# Fitting an antibody Fv to a HIT domain protein

The surface covered by this antibody Fv lies on a HIT domain-containing protein from Pseudomonadota. It consists of a short strand, the loops around it and parts of neighbouring helices. It is rich in charge, with carboxylates lying among lysine and arginine side chains and a few aliphatic residues.

Target sequence: MTKTCPFCDIASDRILTETDLTLTINDGFPVSPGHLLVIPKRHFASALDATDAEMAELWRALRQAAQRMQTERGPNGFNIGVNVGAAAGQTLMHLHWHLIPRYQGDQPDPRGGIRRIFPALADYWSPHR

Starting Fv: VH: EVKLEESGGGLVQPGGSLKLSCAASGFTYSFFRMSWVRQTPDKRLELVAATGSSSKFTYYPDSVKGRFTISRDRAKNTLYLQMSSLKSEDTAMYYCTRNDDGKVPGLAYWGQGTLVTVSA VL: DIVMTQSQKFMSTSVGDRVTVTCKASQNIDDYLAWYQQKPGQSPKGLIYSATDRYSGVPDRFIGSGSGTDFTLTISNVQSGDLAEYFCQQSYEEPRTFGAGTKLELK

Structure prediction before any mutation:
Amino acid sequence: MTKTCPFCDIASDRILTETDLTLTINDGFPVSPGHLLVIPKRHFASALDATDAEMAELWRALRQAAQRMQTERGPNGFNIGVNVGAAAGQTLMHLHWHLIPRYQGDQPDPRGGIRRIFPALADYWSPHR
Amino acid sequence: EVKLEESGGGLVQPGGSLKLSCAASGFTYSFFRMSWVRQTPDKRLELVAATGSSSKFTYYPDSVKGRFTISRDRAKNTLYLQMSSLKSEDTAMYYCTRNDDGKVPGLAYWGQGTLVTVSA
Amino acid sequence: DIVMTQSQKFMSTSVGDRVTVTCKASQNIDDYLAWYQQKPGQSPKGLIYSATDRYSGVPDRFIGSGSGTDFTLTISNVQSGDLAEYFCQQSYEEPRTFGAGTKLELK
């Protein structure tokens, strides 16, 4: 028996915004103030299986959420991403896009960004690593 | 197969009230947006109510705001439109609509309509 | 409110012809535009979503195009069954407004 999908029946008070094809919620384990998830309403695991309409609405929802976040919390940047497949660390098989606000000084050296998923190889700018 | 069947239309006097129902079948549990769209005698179309996963995400245009209330009963798979303070300009064919199963936008499914006539 | 303008209320055509129905938005709506067909005595039926994509079962001769403010529905090789009224609708923002419709008639 697989676990019940937590994104297939989201309590209405957790939903921040809703479009025709997407929902936006707060991440349950935020890594920064304002960390959001943008989720397709349809249950599927891989971004590769999204329709063009789903991808367009996901991006519009992400962009609008980032713009609202800029006004409300004033982040200095964002990391936006998705884990596709268990090899990439996906643990919930309902696609969810992360919007992670970044603030000046939240890391000593923020360079590398998404490359930090391979910490030993993330630094391409130092000559003697 | 997705089926939408409206009922509850009829003749009503100005100032009266009416409750429309839309029986829905052929789809799984979802957060899909459902709507009521009316077509007036001059054939113009207007979305008059929409609801998403909860009442928090409902929409009404100014023409009906405060007079119309959309609701859904998930246990019965039924969408409702409560209309009050009806005016002659509310005379129209009322359609229940739903988008596709989350794959594509737009009003993929339309019912057959139920006629509302408001006249003295 | 975003006004959707279909400048021609009626269009005459013949079987086999190519006809183009236009729809203009009062502001940019990107590709958030749908087309609906309503045959006499029937409820509306979805033709096109996202400006250019056909709903399942819609024949290839129905071609949506445009983005931003100017949109078209082109019907190639018109069939007698294409006698209907055609409506555009924007879903860019609420209220999700419709055009007034264009009725396609056979000569």

Residues are numbered sequentially along each chain, not by an antibody scheme. All structures and effects described here came from computational assessment of the interface, not from experiment. Each mutant was made from, and compared with, the best design up to that point, called the template.

## 1. Heavy-chain F57→R

Heavy-chain F57→R, in CDR-H2, ranked lower than the starting design. The change replaced an aromatic ring with a long, flexible cation. Neither Fv could be placed reliably on the target, so there were no trustworthy contacts to explain the difference. The starting design remained the template.

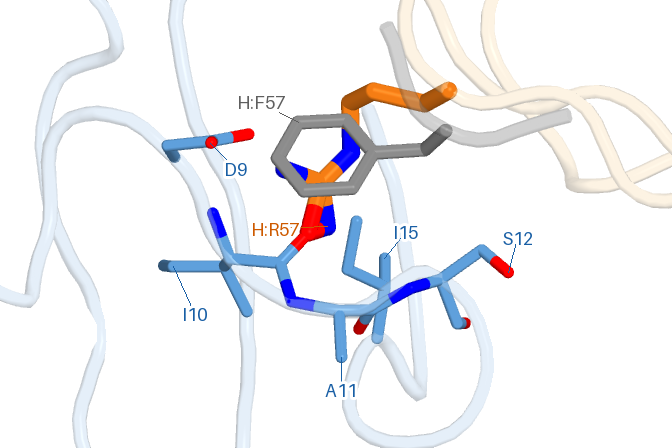
Heavy-chain F57→R, with the old side chain in gray overlaid on the mutant's pose, the new one in orange, and target D9, I10, A11, S12 and I15 in blue. These views use one predicted model apiece and draw its polar contacts as dashes; the discussion ignores those that don't recur across predictions.

## 2. Heavy-chain G102→N

In CDR-H3, heavy-chain G102→N was predicted to boost binding. Whereas the glycine version had no dependable placement, this mutant settled onto the target with N102 resting against target K41. Asparagine offers a polar side chain and allows less backbone freedom than glycine, and either property may have helped seat the loop. This mutant became the template.

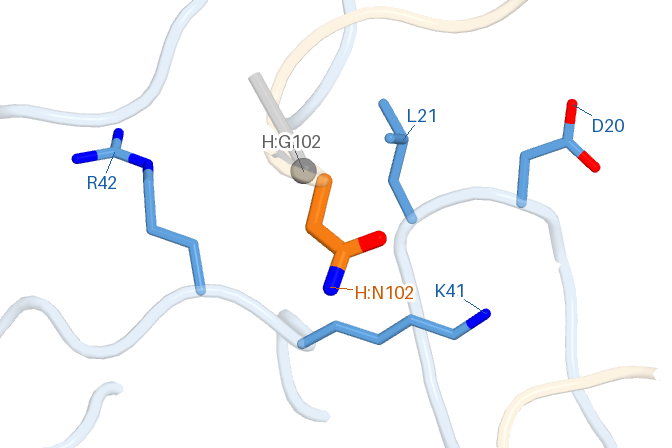
Heavy-chain G102→N, shown with target D20, L21, K41 and R42.

## 3. Heavy-chain D101→Y

The predicted effect of heavy-chain D101→Y, one residue earlier in CDR-H3, was strongly negative. The aspartate had only grazed target R42, yet with tyrosine the Fv no longer docked convincingly. So slight a contact does not account for the loss. The carboxylate may have complemented the nearby basic residues at a distance, or the loop may have lacked room for a ring. D101 was kept.

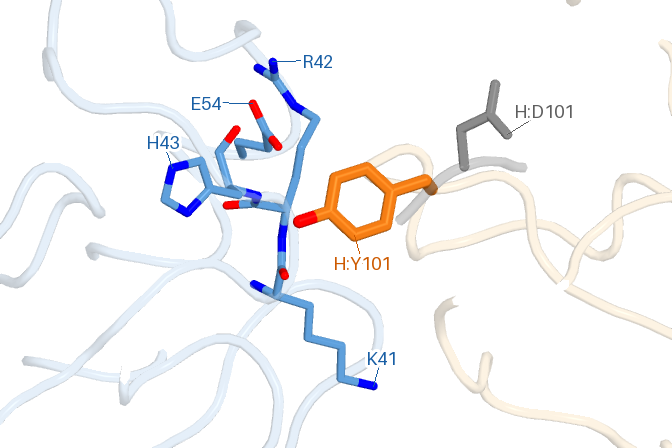
Heavy-chain D101→Y superimposed on the template's pose, with target K41, R42, H43 and E54.

## 4. Heavy-chain N99→D

Heavy-chain N99→D, also in CDR-H3, ranked far lower than the template. The asparagine had hydrogen-bonded to the backbone of target D20, and the mutant had no well-defined binding mode. Aspartate has almost the same shape, but it lacks the amide donor and would bring a negative charge close to the D20 carboxylate, which was probably the trouble. The change was dropped.

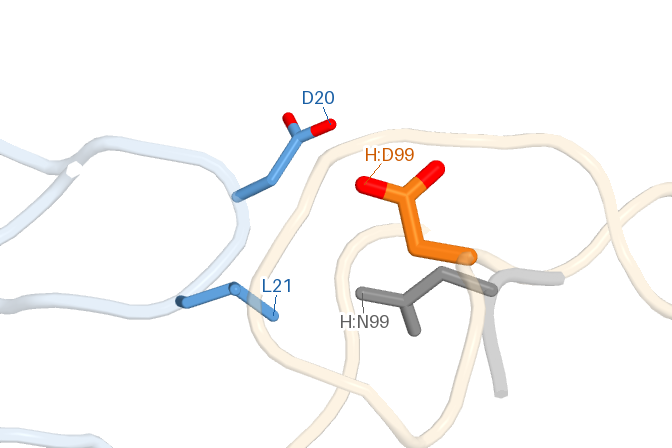
Heavy-chain N99→D laid onto the template's pose beside target D20 and L21.

## 5. Heavy-chain S53→D

Back in CDR-H2, heavy-chain S53→D was predicted to diminish binding sharply. Serine had hydrogen-bonded to target E18 through both its backbone and its hydroxyl. With aspartate, the position of the whole Fv became uncertain. A larger, negatively charged side chain presumably fitted poorly where a small donor had faced a glutamate. The template stayed as it was.

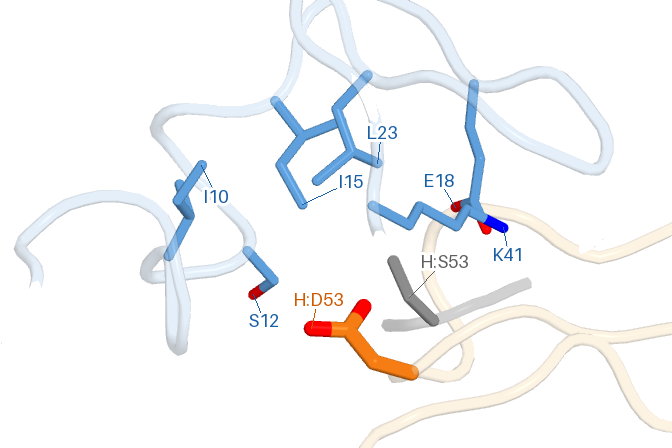
Heavy-chain S53→D on the template's pose, among target I10, S12, I15, E18, L23 and K41.

## 6. Heavy-chain G52→S

The neighbouring CDR-H2 change, heavy-chain G52→S, had a positive predicted effect. Glycine had scarcely reached target E18, while serine lay against it and formed a hydrogen bond.

The rest of the loop adjusted too. Heavy-chain S53 gained a hydrogen bond and packing with target K41, and the backbone of heavy-chain S54 now bonded to E18. In exchange, heavy-chain F31 left target C8, and heavy-chain F57 lost its packing against target I15 and L16. The fuller polar network around the glutamate apparently outweighed those nonpolar losses. S52 was carried forward along with N102.

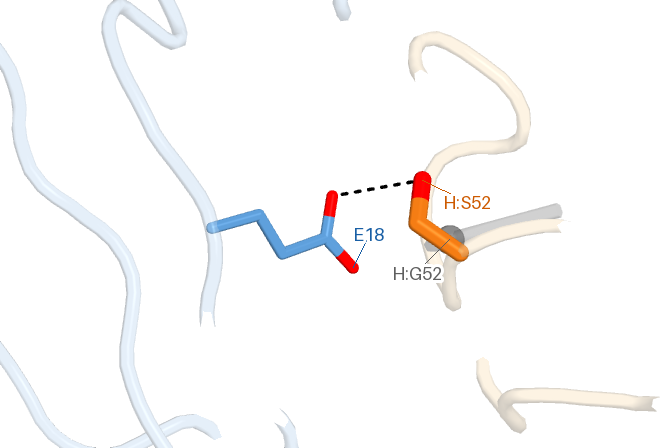
Heavy-chain G52→S next to target E18.

## 7. Light-chain Y32→A

Light-chain Y32→A, in CDR-L1, ranked higher than the template. The tyrosine had lain against the target's helical residues E57 and R60, whereas alanine only brushed R60.

The gains appeared in CDR-H3, where heavy-chain N99 acquired a hydrogen bond to the side chain of target D20 and heavy-chain P105 packed against target D20 and L21. Meanwhile, heavy-chain R33 lost a salt bridge to D20, and heavy-chain S53 lost its packing against target K41. Removing the bulky ring may have let the Fv shift so that CDR-H3 sat more comfortably. A32 joined the template.

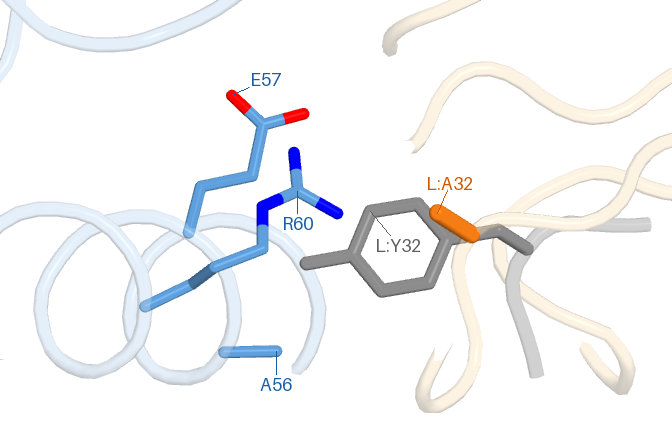
Light-chain Y32→A with target A56, E57 and R60.

## 8. Heavy-chain S52→V

For heavy-chain S52→V in CDR-H2, the predicted effect was negative. Valine still packed against target E18 but could not supply serine's hydrogen bond. Since both glycine and valine ranked below serine, the hydroxyl seems to have mattered more than simply filling the space. The template retained S52.

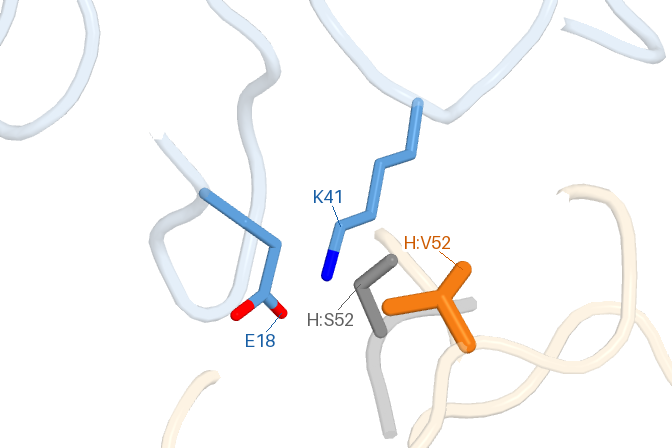
Heavy-chain S52→V, with the template overlaid on the mutant's pose, near target E18 and K41.

## 9. Light-chain D30→F

Light-chain D30→F, in CDR-L1, was predicted to diminish binding. The aspartate had formed a salt bridge with target R63, and phenylalanine merely leaned against that arginine. The backbone of light-chain S91 gained a hydrogen bond to target R60, while heavy-chain S52 lost its packing against target E18. Aromatic rings can pair well with arginine, but here the opposite charge appeared to be the better partner. D30 stayed.

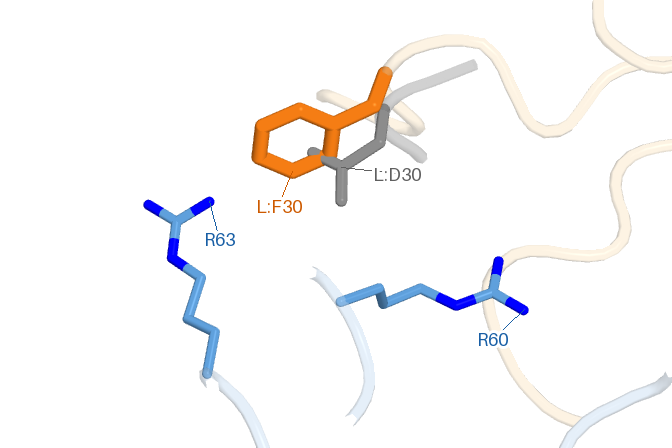
Light-chain D30→F alongside target R60 and R63.

## 10. Heavy-chain N99→G

The CDR-H3 mutant heavy-chain N99→G ranked lower. The hydrogen bond to target D20 disappeared with the side chain, and glycine made no persistent contact of its own. Together with the aspartate mutant, this suggested that the position needs a neutral donor. The larger penalty for aspartate would fit added charge repulsion, although the two were made on different templates. N99 was kept.

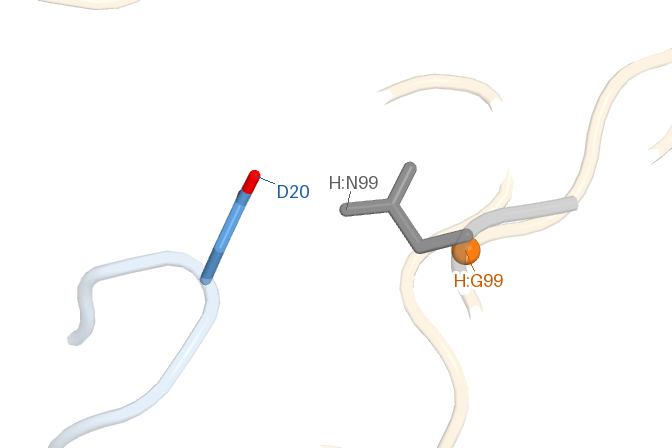
Heavy-chain N99→G and target D20.

## 11. Heavy-chain K103→E

Reversing a CDR-H3 charge with heavy-chain K103→E had a large negative predicted effect. Lysine had packed against target R42 and T51, and the glutamate mutant could not be positioned with any certainty.

One might have expected glutamate to suit a neighbouring arginine, and the contacts do not show why it did not. The wider surface includes target D20 and E57, so repulsion is one possibility, and loss of lysine's long aliphatic stem is another. The change was not carried forward.

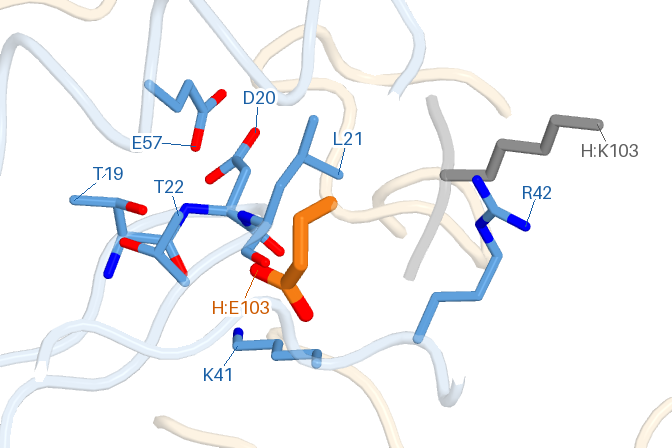
Heavy-chain K103→E placed on the template's pose, with target residues including D20, L21, K41, R42 and E57.

## 12. Heavy-chain S53→N

With heavy-chain S53→N in CDR-H2, the design ranked far lower. Asparagine kept the backbone hydrogen bond to target E18, still bonded to target K41 and packed against both, but the side-chain bond to E18 was gone. Heavy-chain F57 also lost its packing against E18, while heavy-chain R33 regained its salt bridge to target D20.

Both aspartate and its neutral counterpart had now fared badly here, so charge alone was an unlikely explanation. More probably, serine's short hydroxyl had the geometry to bond to E18 without crowding it. S53 remained.

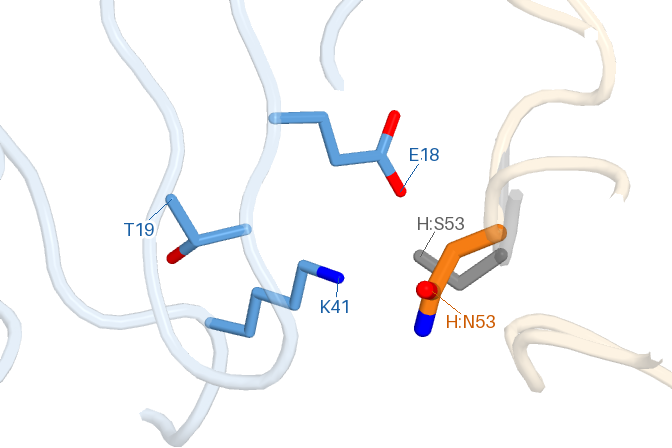
Heavy-chain S53→N with target E18, T19 and K41.

## 13. Heavy-chain S54→T

Heavy-chain S54→T, next along CDR-H2, was essentially neutral in its predicted effect. Threonine preserved the backbone and side-chain hydrogen bonds to target E18 and added packing against target I15 and E18. The extra methyl group seemed to be tolerated with the hydroxyl still in place, but it brought no clear advantage, and the template kept serine.

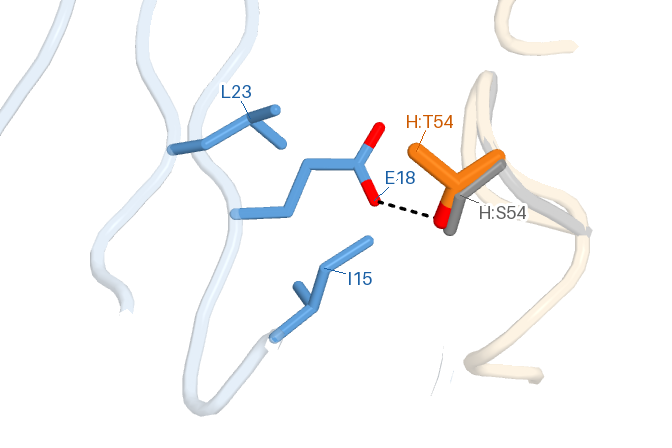
Heavy-chain S54→T beside target I15, E18 and L23.

## 14. Heavy-chain N102→G

Heavy-chain N102→G, which restored the original CDR-H3 residue, was predicted to diminish binding. In this template the asparagine packed against target K41 and R42, whereas glycine made only glancing contact with target L21, R42 and E54. The side chain therefore appeared to remain useful after the changes in CDR-H2 and CDR-L1, and N102 was retained.

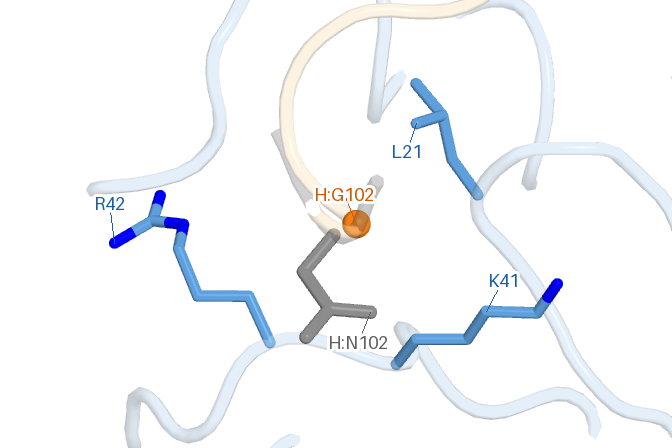
Heavy-chain N102→G with target L21, K41 and R42.

## The final design and what the target wants

The best design was mutant 7, which combined heavy-chain G52→S and G102→N with light-chain Y32→A. It ranked far higher than the starting Fv, although its interface was predicted with only moderate confidence.

Final Fv: VH: EVKLEESGGGLVQPGGSLKLSCAASGFTYSFFRMSWVRQTPDKRLELVAATSSSSKFTYYPDSVKGRFTISRDRAKNTLYLQMSSLKSEDTAMYYCTRNDDNKVPGLAYWGQGTLVTVSA VL: DIVMTQSQKFMSTSVGDRVTVTCKASQNIDDALAWYQQKPGQSPKGLIYSATDRYSGVPDRFIGSGSGTDFTLTISNVQSGDLAEYFCQQSYEEPRTFGAGTKLELK

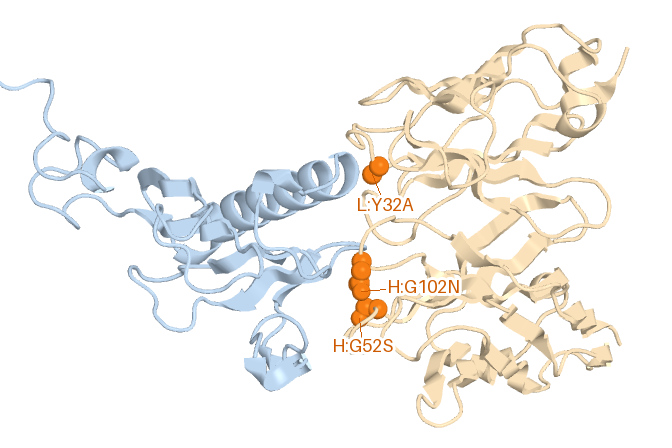
The whole final complex, with the target in pale blue, the Fv in pale orange and the side chains that differ from the start as orange spheres.

The predictions favor hydrogen-bond donors gathered around target E18 and D20. At E18, that means small hydroxyl side chains at heavy-chain positions 52, 53 and 54, with serine preferred at the first two and threonine acceptable at the third. Beside them, heavy-chain F57 covered target L16, T17 and E18, and heavy-chain K56 bonded to the backbone of target S12 and I15. At D20, the favored arrangement is a neutral amide at heavy-chain 99, supported by packing from heavy-chain P105, a backbone hydrogen bond from heavy-chain G106 and a salt bridge from light-chain R96.

Around target K41, R42 and T51, the models favor keeping heavy-chain D101, N102 and K103. Along the target helix, they favor a carboxylate at light-chain 30 opposite R63 and a small residue at light-chain 32, with light-chain Y92 lying against R60.

They disfavor new acids at heavy-chain 53, 99 and 103, loss of the hydroxyl at heavy-chain 52 or 53, and glycine at heavy-chain 99 or 102. They also argue against aromatic bulk at heavy-chain 101 and light-chain 30 and 32. On this surface, well-placed polar groups are generally predicted to do more for binding than extra bulk.